# Side-chain changes in a minibinder against a PH domain-like protein

The site on this PH domain-like protein from Mucoromycota poses a mixed chemical problem: nonpolar side chains lie among arginines and exposed backbone groups. A binder must cover the greasy surface while offering partners to the polar groups it shields from water.

Target sequence: MDPTARKAVNLNVLRRHDQNIVEIIDSSSYVVVYKFDKGAWTKKGVEGTLFVFKRCVQPVYGFIVMNRLGIDNFMAPLTDGMELEFKDEYIIYRTTDDDDIHGIWVFETKDRERIGKTLLE

Starting binder, 70 residues in three helices: NNEYKEIFKRYLKFFQEALKDFLEEQGEEPIDFTKEGIDKEEIAKKLEKLLDKADPFTENIIEQILILLN

Folding the sequences together gives this model.
């Protein structure tokens, strides 16, 4: 399947979950979502393809992990109320208002920095 | 990239088996996503049409296949 057709298919999938999504900015084929809870990292039960997307309404940017383990995906907006940190093979995502901290392990080494830069924009 | 292909093949095979009963219910032939020479674009279009008929768990399986297919 050519890249343009793949992107169109993936966009249609994402729009079933959020009809405001209009563009896929970047993706990484396999990530695992962890939650930091009580001083320890635990698996959140979400792993799959991560998409960074653009929406036609605010919040304009966000990312989703399309969960291969179940129907509950991990979707997070990219707003001023959140912070990102790159640590080794993880992207640390947290909201400034909550102590809700997530670690996103990116399998593909070449994707780690690229995805991180995309999310900070 | 070769690591991704191995992971993708394992997920595709798993989802292929999970989808088998749904395809039978729709009167469709089983599809071997790991088979060489398949027309991935034609299969993707077929599966997209079936999404509206699927329950939430089957919908998730179809969506994952669409993502993994390419």
């Amino acid at each position: 399947m050519d890249p343009t057709a793949r992107k169109a298919v993936n966009l249609n999938v994402l729009r079933r979950h959020d009809q405001n999504i209009v563009e896929i900015i970047d993706s990484s084929s396999y990530v695992v979502v962890y939650k930091f809870d009580k001083g320890a990292w635990t698996k959140k039960g979400v792993e799959g393809t991560l998409f960074v997307f653009k929406r036609c309404v605010q919040p304009v940017y966000g990312f989703i992990v399309m969960n291969r383990l179940g129907i509950d995906n991990f979707m997070a907006p990219l707003t001023d109320g959140m912070e990102l940190e790159f640590k080794d093979e993880y992207i640390i995502y947290r909201t400034t208002d909550d102590d809700d901290i997530h670690g996103i392990w990116v399998f593909e080494t070449k994707d780690r920095e690229r995805i991180g830069k995309t999310l900070l924009e | 990239n070769n690591e991704y292909k191995e992971i993708f093949k394992r997920y595709l095979k798993f989802f292929q088996e999970a989808l088998k009963d749904f395809l039978e219910e729709q009167g469709e032939e089983p599809i071997d996503f790991t088979k060489e020479g398949i027309d991935k674009e034609e299969i993707a279009k077929k599966l997209e049409k079936l999404l509206d008929k699927a329950d939430p768990f089957t919908e998730n399986i179809i969506e994952q296949i669409l993502i993994l297919l390419n």

Binder helix 3 makes most of the starting contacts, helix 1 reaches target R68 and F107, and helix 2 meets target M1 and R16. Each round changes the best design so far, and residues belong to the binder unless assigned to the target. All structures and outcomes are computed, and only experiments could confirm them.

## 1. E41N and Q64W

Together, E41N and Q64W likely make the binder far looser than the starting design. E41, on helix 2, lies against target M1, while Q64, on helix 3, hydrogen-bonds to target R68 and the backbone of target M66 and N67. The variant cannot be placed reliably. Tryptophan may be too bulky for that polar spot, though neither change is tested alone.

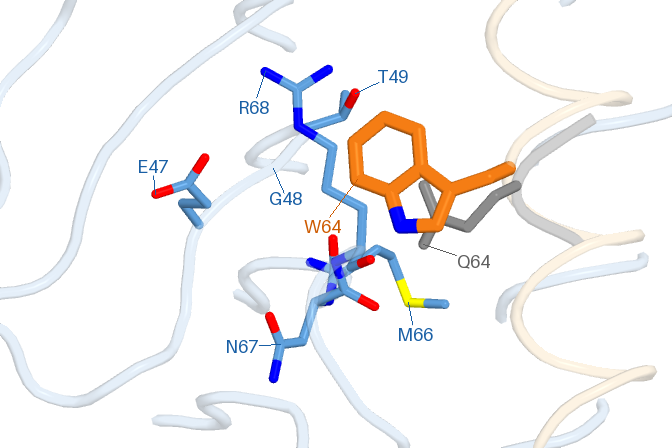
Q64W is shown near target M66, N67 and R68, with the old side chain gray, the new one orange and target residues blue. Each close-up shows one of several predicted models, with close polar atoms joined by dashes; a bond that most other predictions lack is treated as absent in the text.

## 2. Q64N

Q64N makes for an essentially unchanged binder in the prediction. The shorter amide still bonds to the backbone of target N67 and rests against target R68, but loses the hydrogen bonds to target M66 and R68, which therefore seem dispensable. The starting design stays.

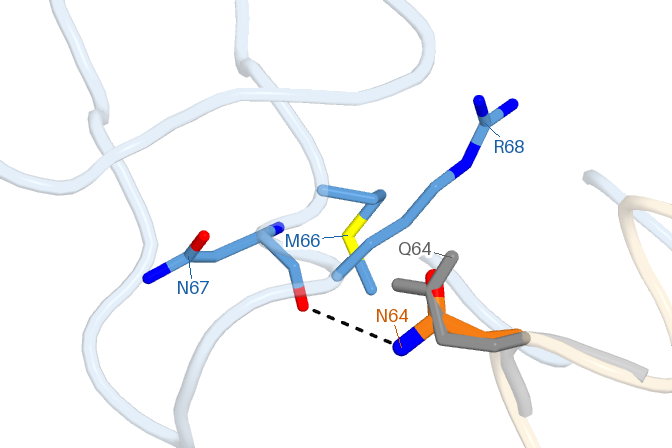
Q64N is shown beside target M66, N67 and R68.

## 3. Y4F, L51V and Q64F

With Y4F, L51V and Q64F, the binder is predicted to hold the target far less firmly. Y4, on helix 1, originally contacts target F107, and L51, on helix 2, meets target R16. No dependable complex emerges afterward. A second aromatic at position 64 suggests that the amide matters, but shortening L51 could also be responsible.

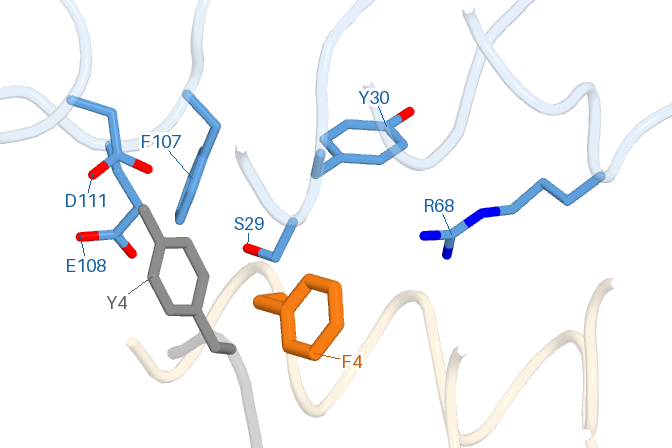
Y4F is shown near target S29, Y30 and F107.

## 4. D52P and L66Q

D52P with L66Q likely gives a much looser binder, and its position on the target is uncertain. Proline removes the acid that pairs with target R16 and may distort helix 2. On helix 3, glutamine puts a polar group where leucine covers target V9 and V13. Either could explain the loss.

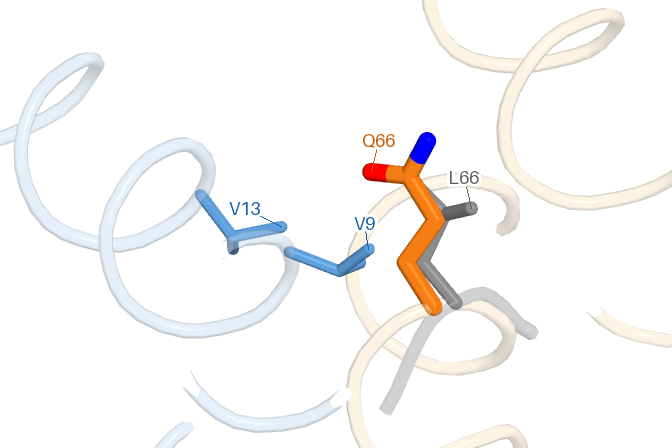
L66Q is overlaid on the earlier pose beside target V9 and V13.

## 5. Y4P, N60Q and N70Q

Y4P, N60Q and N70Q make for a better predicted binder, and all are carried forward. P4 keeps the contact with target F107. On helix 3, the longer Q60 shifts its backbone partner from target G70 to target N67 while lying against target G70 and I71. The terminal residue trades contact with target R6 for a backbone-to-backbone bond with target M1, and F8 gains contact with target R68. The reach of Q60 may help, but its share is not isolated.

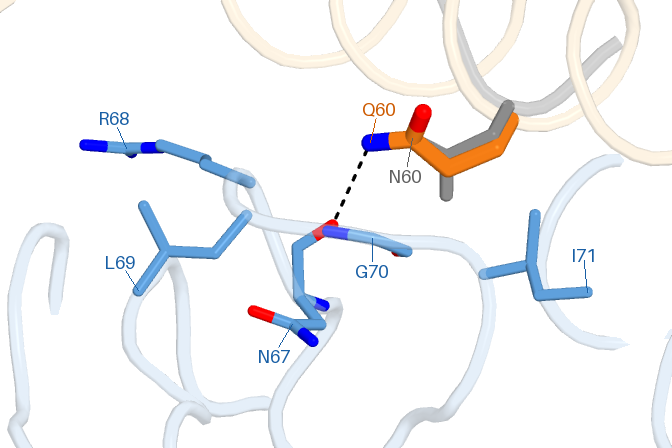
N60Q is shown with target N67, G70 and I71.

## 6. A18L, F57Y and Q64N

With A18L, F57Y and Q64N, the modelled binder holds the target about as firmly, and none is kept. Position 18, on helix 1, has no lasting target contact in either form. On helix 3, Y57 meets target I71 more fully than phenylalanine does, and Q60 gains a hydrogen bond to target N73. N64 again loses the bonds to target M66 and R68. Gains and losses may cancel.

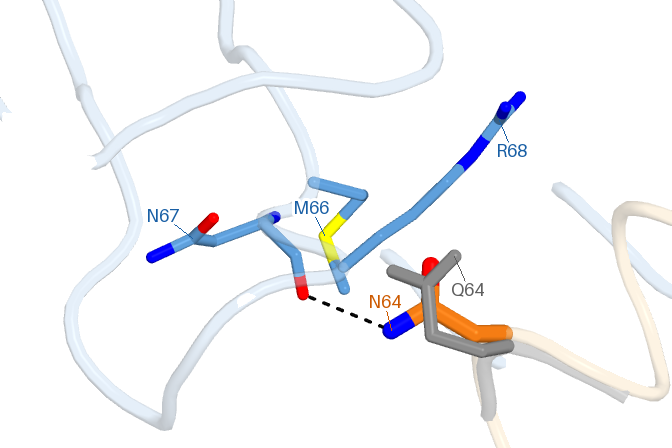
Q64N appears next to target M66, N67 and R68.

## 7. Q64A, I67V and Q70Y

Q64A, I67V and Q70Y likely make the binder looser than the best design so far. Alanine deletes the hydrogen-bonding amide, valine shortens the helix 3 side chain covering target T49, F51 and M66, and tyrosine adds bulk near target M1. Without a trustworthy pose, the cause remains open.

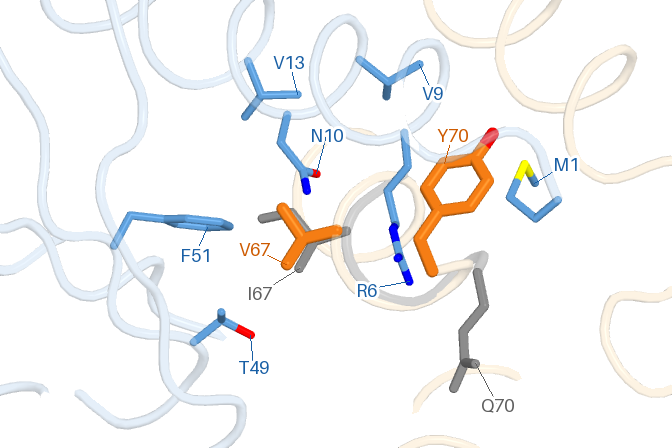
I67V and Q70Y are shown with target M1, R6, T49 and F51.

## 8. F57I and Q70K

F57I and Q70K make for a far worse predicted binder, with no well-defined complex. Beforehand, F57 only grazes target I71, and Q70 bonds to target M1 through its backbone. These modest contacts do not explain so large a loss, although lysine might be repelled by nearby target R6.

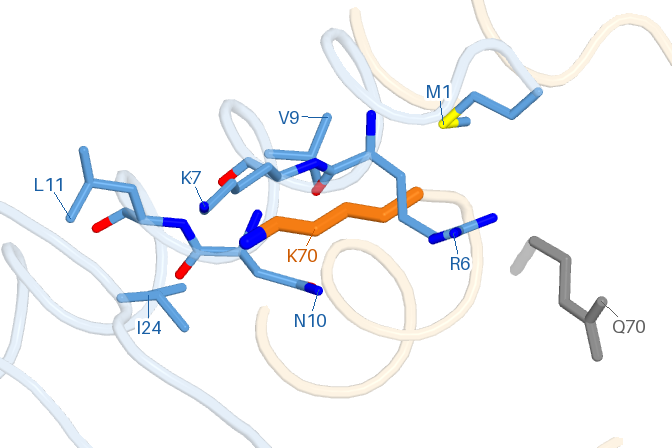
Q70K is overlaid on the earlier pose near target M1, R6 and K7.

## 9. E48V, L51Y and L66H

With E48V, L51Y and L66H, the binder is expected to hold the target far less firmly. E48, on helix 2, only brushes target V9 and N12, whereas L51 lies along target R16 and L66 covers target V9 and V13. The variant's contacts cannot be assigned, but losing the fit of either leucine is a plausible cause.

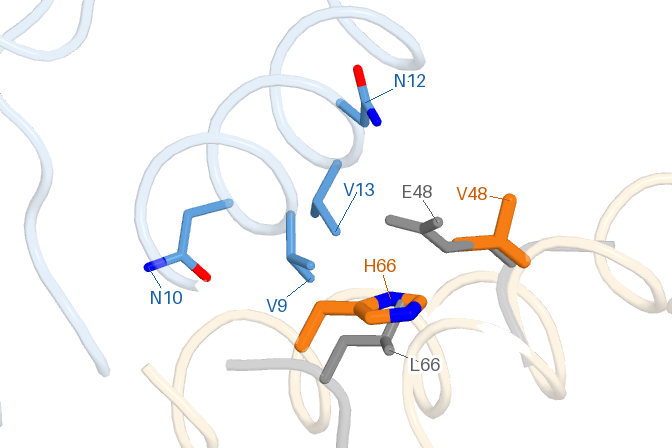
L66H and E48V are overlaid on the earlier pose near target V9, N12 and V13.

## 10. F8A

F8A likely makes the binder tighter and is carried forward. On helix 1, F8 touches target S29 and R68, while alanine makes no persistent contact. Elsewhere, K40 gains contact with target M1. Lost packing does not itself explain a gain, but removing the ring may let the binder settle more comfortably.

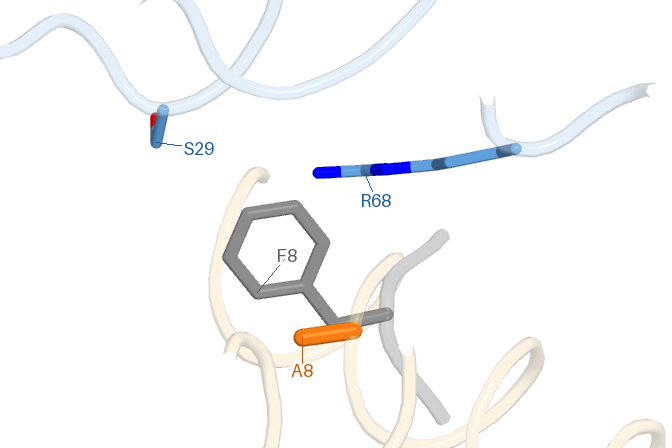
F8A is shown beside target S29 and R68.

## 11. P4H, F15E and L68W

P4H, F15E and L68W make for a worse predicted binder. H4 keeps target F107 and adds hydrogen bonds to target S29 and E108. On helix 3, W68 reaches target S29, where leucine only skimmed target R68. On helix 1, however, E15 loses phenylalanine's contact with target R68, and Y11 loses its bond to target E47. K40 also leaves target M1. These losses apparently outweigh the additions.

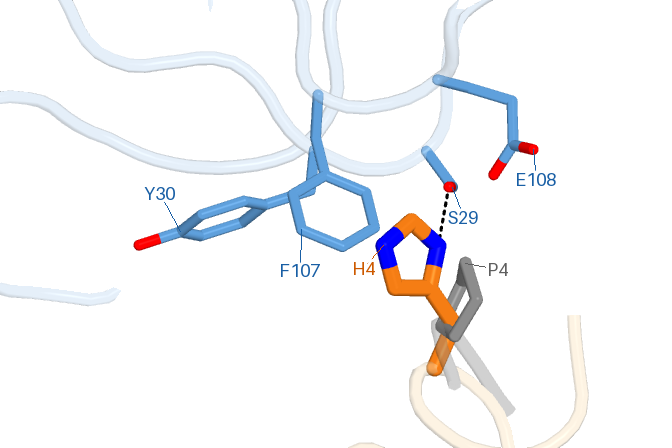
P4H is shown with target S29, F107 and E108.

## 12. D52Y and F57Q

With D52Y and F57Q, the computed hold on the target is about as firm, and neither is kept. Y52 gives up the salt bridge to target R16, and Q57 retains little of phenylalanine's contact with target I71. Both interactions appear expendable, suggesting that the loss in round 4 comes from proline itself or from L66Q.

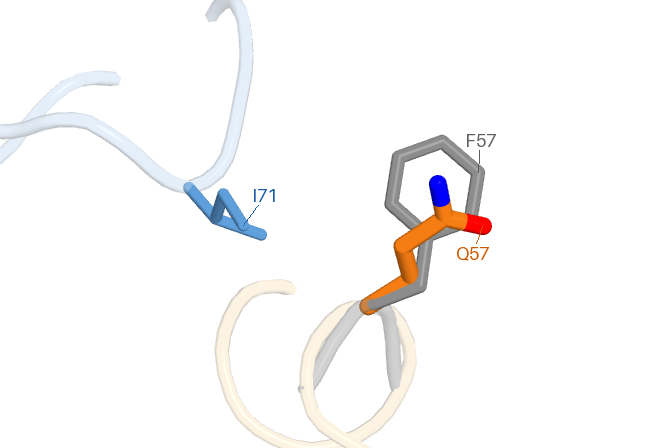
F57Q is shown beside target I71.

## 13. P56V and I67G

P56V and I67G likely make the binder far looser, leaving no credible pose. P56, early in helix 3, scarcely reaches target I71, whereas I67 covers target T49, F51 and M66. Glycine removes that nonpolar packing and tends to destabilize helices, making it the likelier, though unproven, cause.

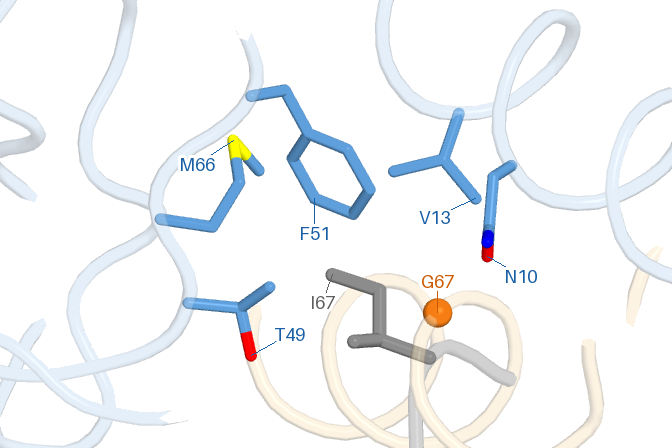
I67G is overlaid on the earlier pose near target T49, F51 and M66.

## 14. E41K, E59A and E63Y

E41K, E59A and E63Y make for a worse binder in the prediction. K41 removes a like charge near target D2 but largely withdraws from target M1 and A5. On helix 3, A59 and Y63 both forfeit salt bridges to target R16. Y63 spreads over target V13, R16, H17 and M66 but loses the hydrogen bond to that histidine. New bonds from Q60 to target G70 and N73 seem insufficient compensation.

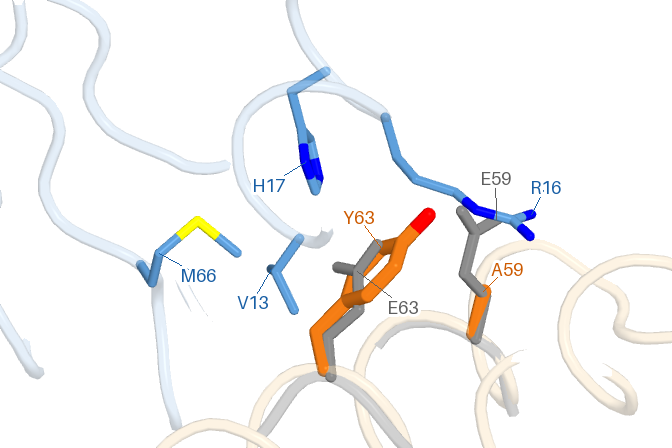
E63Y and E59A are shown with target V13, R16, H17 and M66.

## 15. L51Q

With L51Q alone, the binder is predicted to hold the target far less firmly. Leucine lies against target R16, and the glutamine variant has no reliable placement. A nonpolar side chain may be needed to cover the arginine's hydrocarbon stem or to support the binder's fold. Valine and tyrosine also appear in poor variants, so shape may matter too.

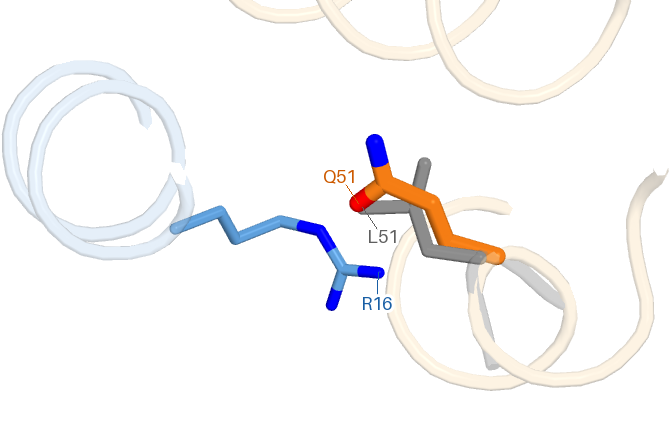
L51Q is overlaid on the earlier pose beside target R16.

## 16. F57Y and Q64N

F57Y and Q64N likely make the binder tighter, and both are carried forward. Y57 touches target I71 more lightly than phenylalanine does. N64 keeps target N67 and R68 but releases the backbone of target M66. I7 now meets target Y30, Y11 meets target L69, and Q60 bonds to target N73, while K40 leaves target M1 and E41 leaves target A5.

The gain may reflect this broader reseating. The same pair is neutral in round 6, with F8 and L18 present, so its value seems to depend on context.

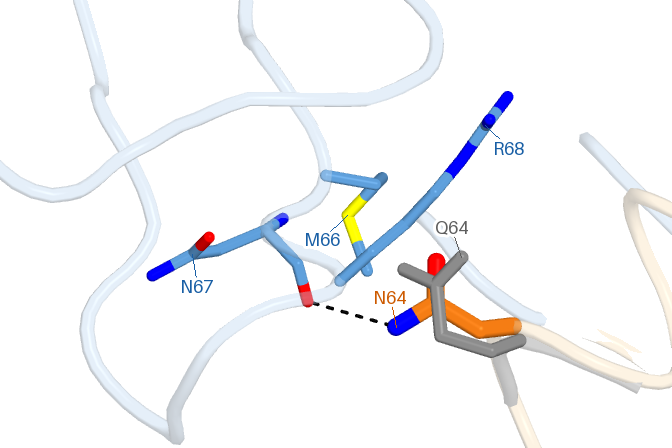
Q64N is drawn with target M66, N67 and R68.

## 17. A44D

A44D makes for a worse predicted binder. On helix 2, alanine grazes target M1, and aspartate instead grazes target V9. These faint contacts explain little, though a charge beside nonpolar surface may be costly.

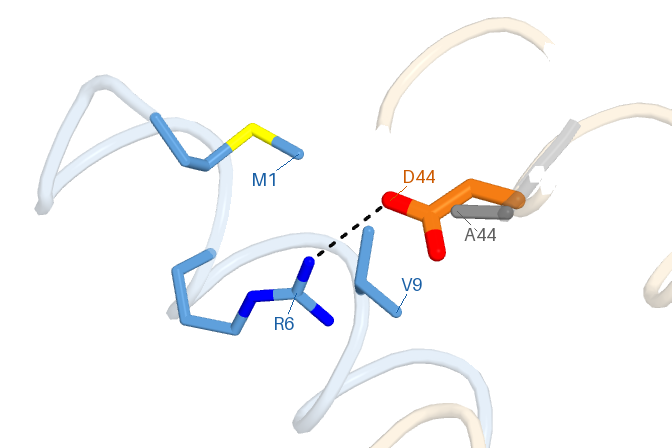
A44D is shown near target M1, R6 and V9.

## 18. N1S, I38L and E63Q

With N1S, I38L and E63Q, the modelled binder holds the target more firmly, and all are kept. In the loops, S1 gains marginal contact with target F107 and E108, and position 38 stays off the interface. Q63 loses the salt bridge to target R16 but keeps its packing against target V13 and H17 and its bond to the histidine. That fit may matter more than charge, although E63Q is not tested alone.

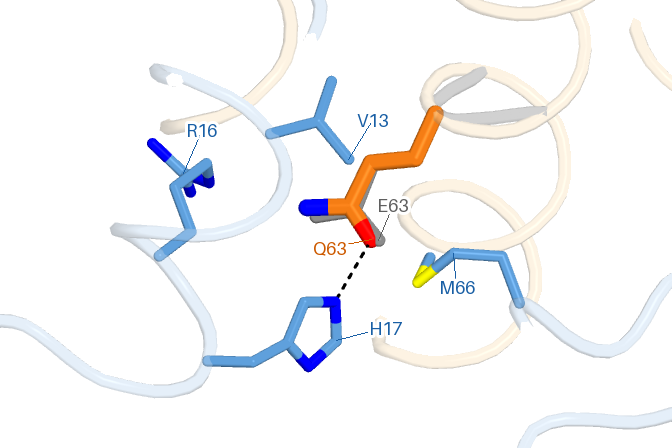
E63Q is shown with target V13, R16 and H17.

## 19. F14K and T34V

F14K and T34V likely make the binder tighter and are kept. Neither position 14, on helix 1, nor position 34, in a loop, steadily touches the target before or after. Contacts do not explain the gain, which might arise within the binder's own fold.

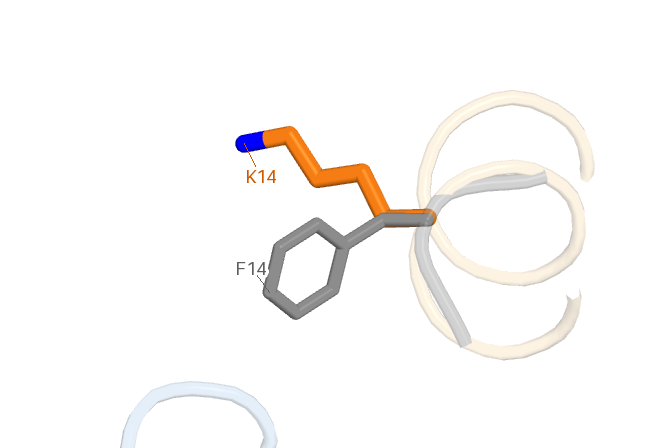
F14K is shown with no target residue close enough to draw.

## The final design and what the target favors

The round 19 design is the best overall, with a confidently modelled interface and far better predicted binding than the start. It carries N1S, Y4P, F8A, F14K, T34V, I38L, F57Y, N60Q, E63Q, Q64N and N70Q.

Final sequence: SNEPKEIAKRYLKKFQEALKDFLEEQGEEPIDFVKEGLDKEEIAKKLEKLLDKADPYTEQIIQNILILLQ

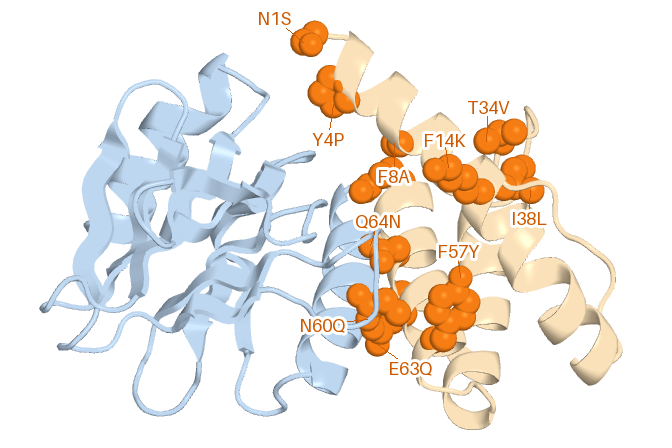
The final complex shows the target in pale blue and the binder in pale orange, with side chains that differ from the start as orange spheres.

The predictions favor a helix 3 that combines aliphatic packing with neutral amides. L66 covers target V9 and V13, and I67 covers target T49, F51 and M66. Q60 and N64 hydrogen-bond to the target loop around N67, Q63 to target H17, and the terminal Q70 to target R6. Around target R16, leucine is favored at position 51, accompanied by the acids E59 and D52, the latter apparently replaceable. On helix 1, the favored pattern is aromatic Y11 and F15 against target R68, P4 against target F107, and a small residue at position 8.

The predictions disfavor glutamine at position 51 and aspartate at 44, each tested alone. Less directly, combined changes argue against aromatics at 64, polar residues at 66, smaller residues at 67, glutamate at 15, proline at 52 and lysine at 70.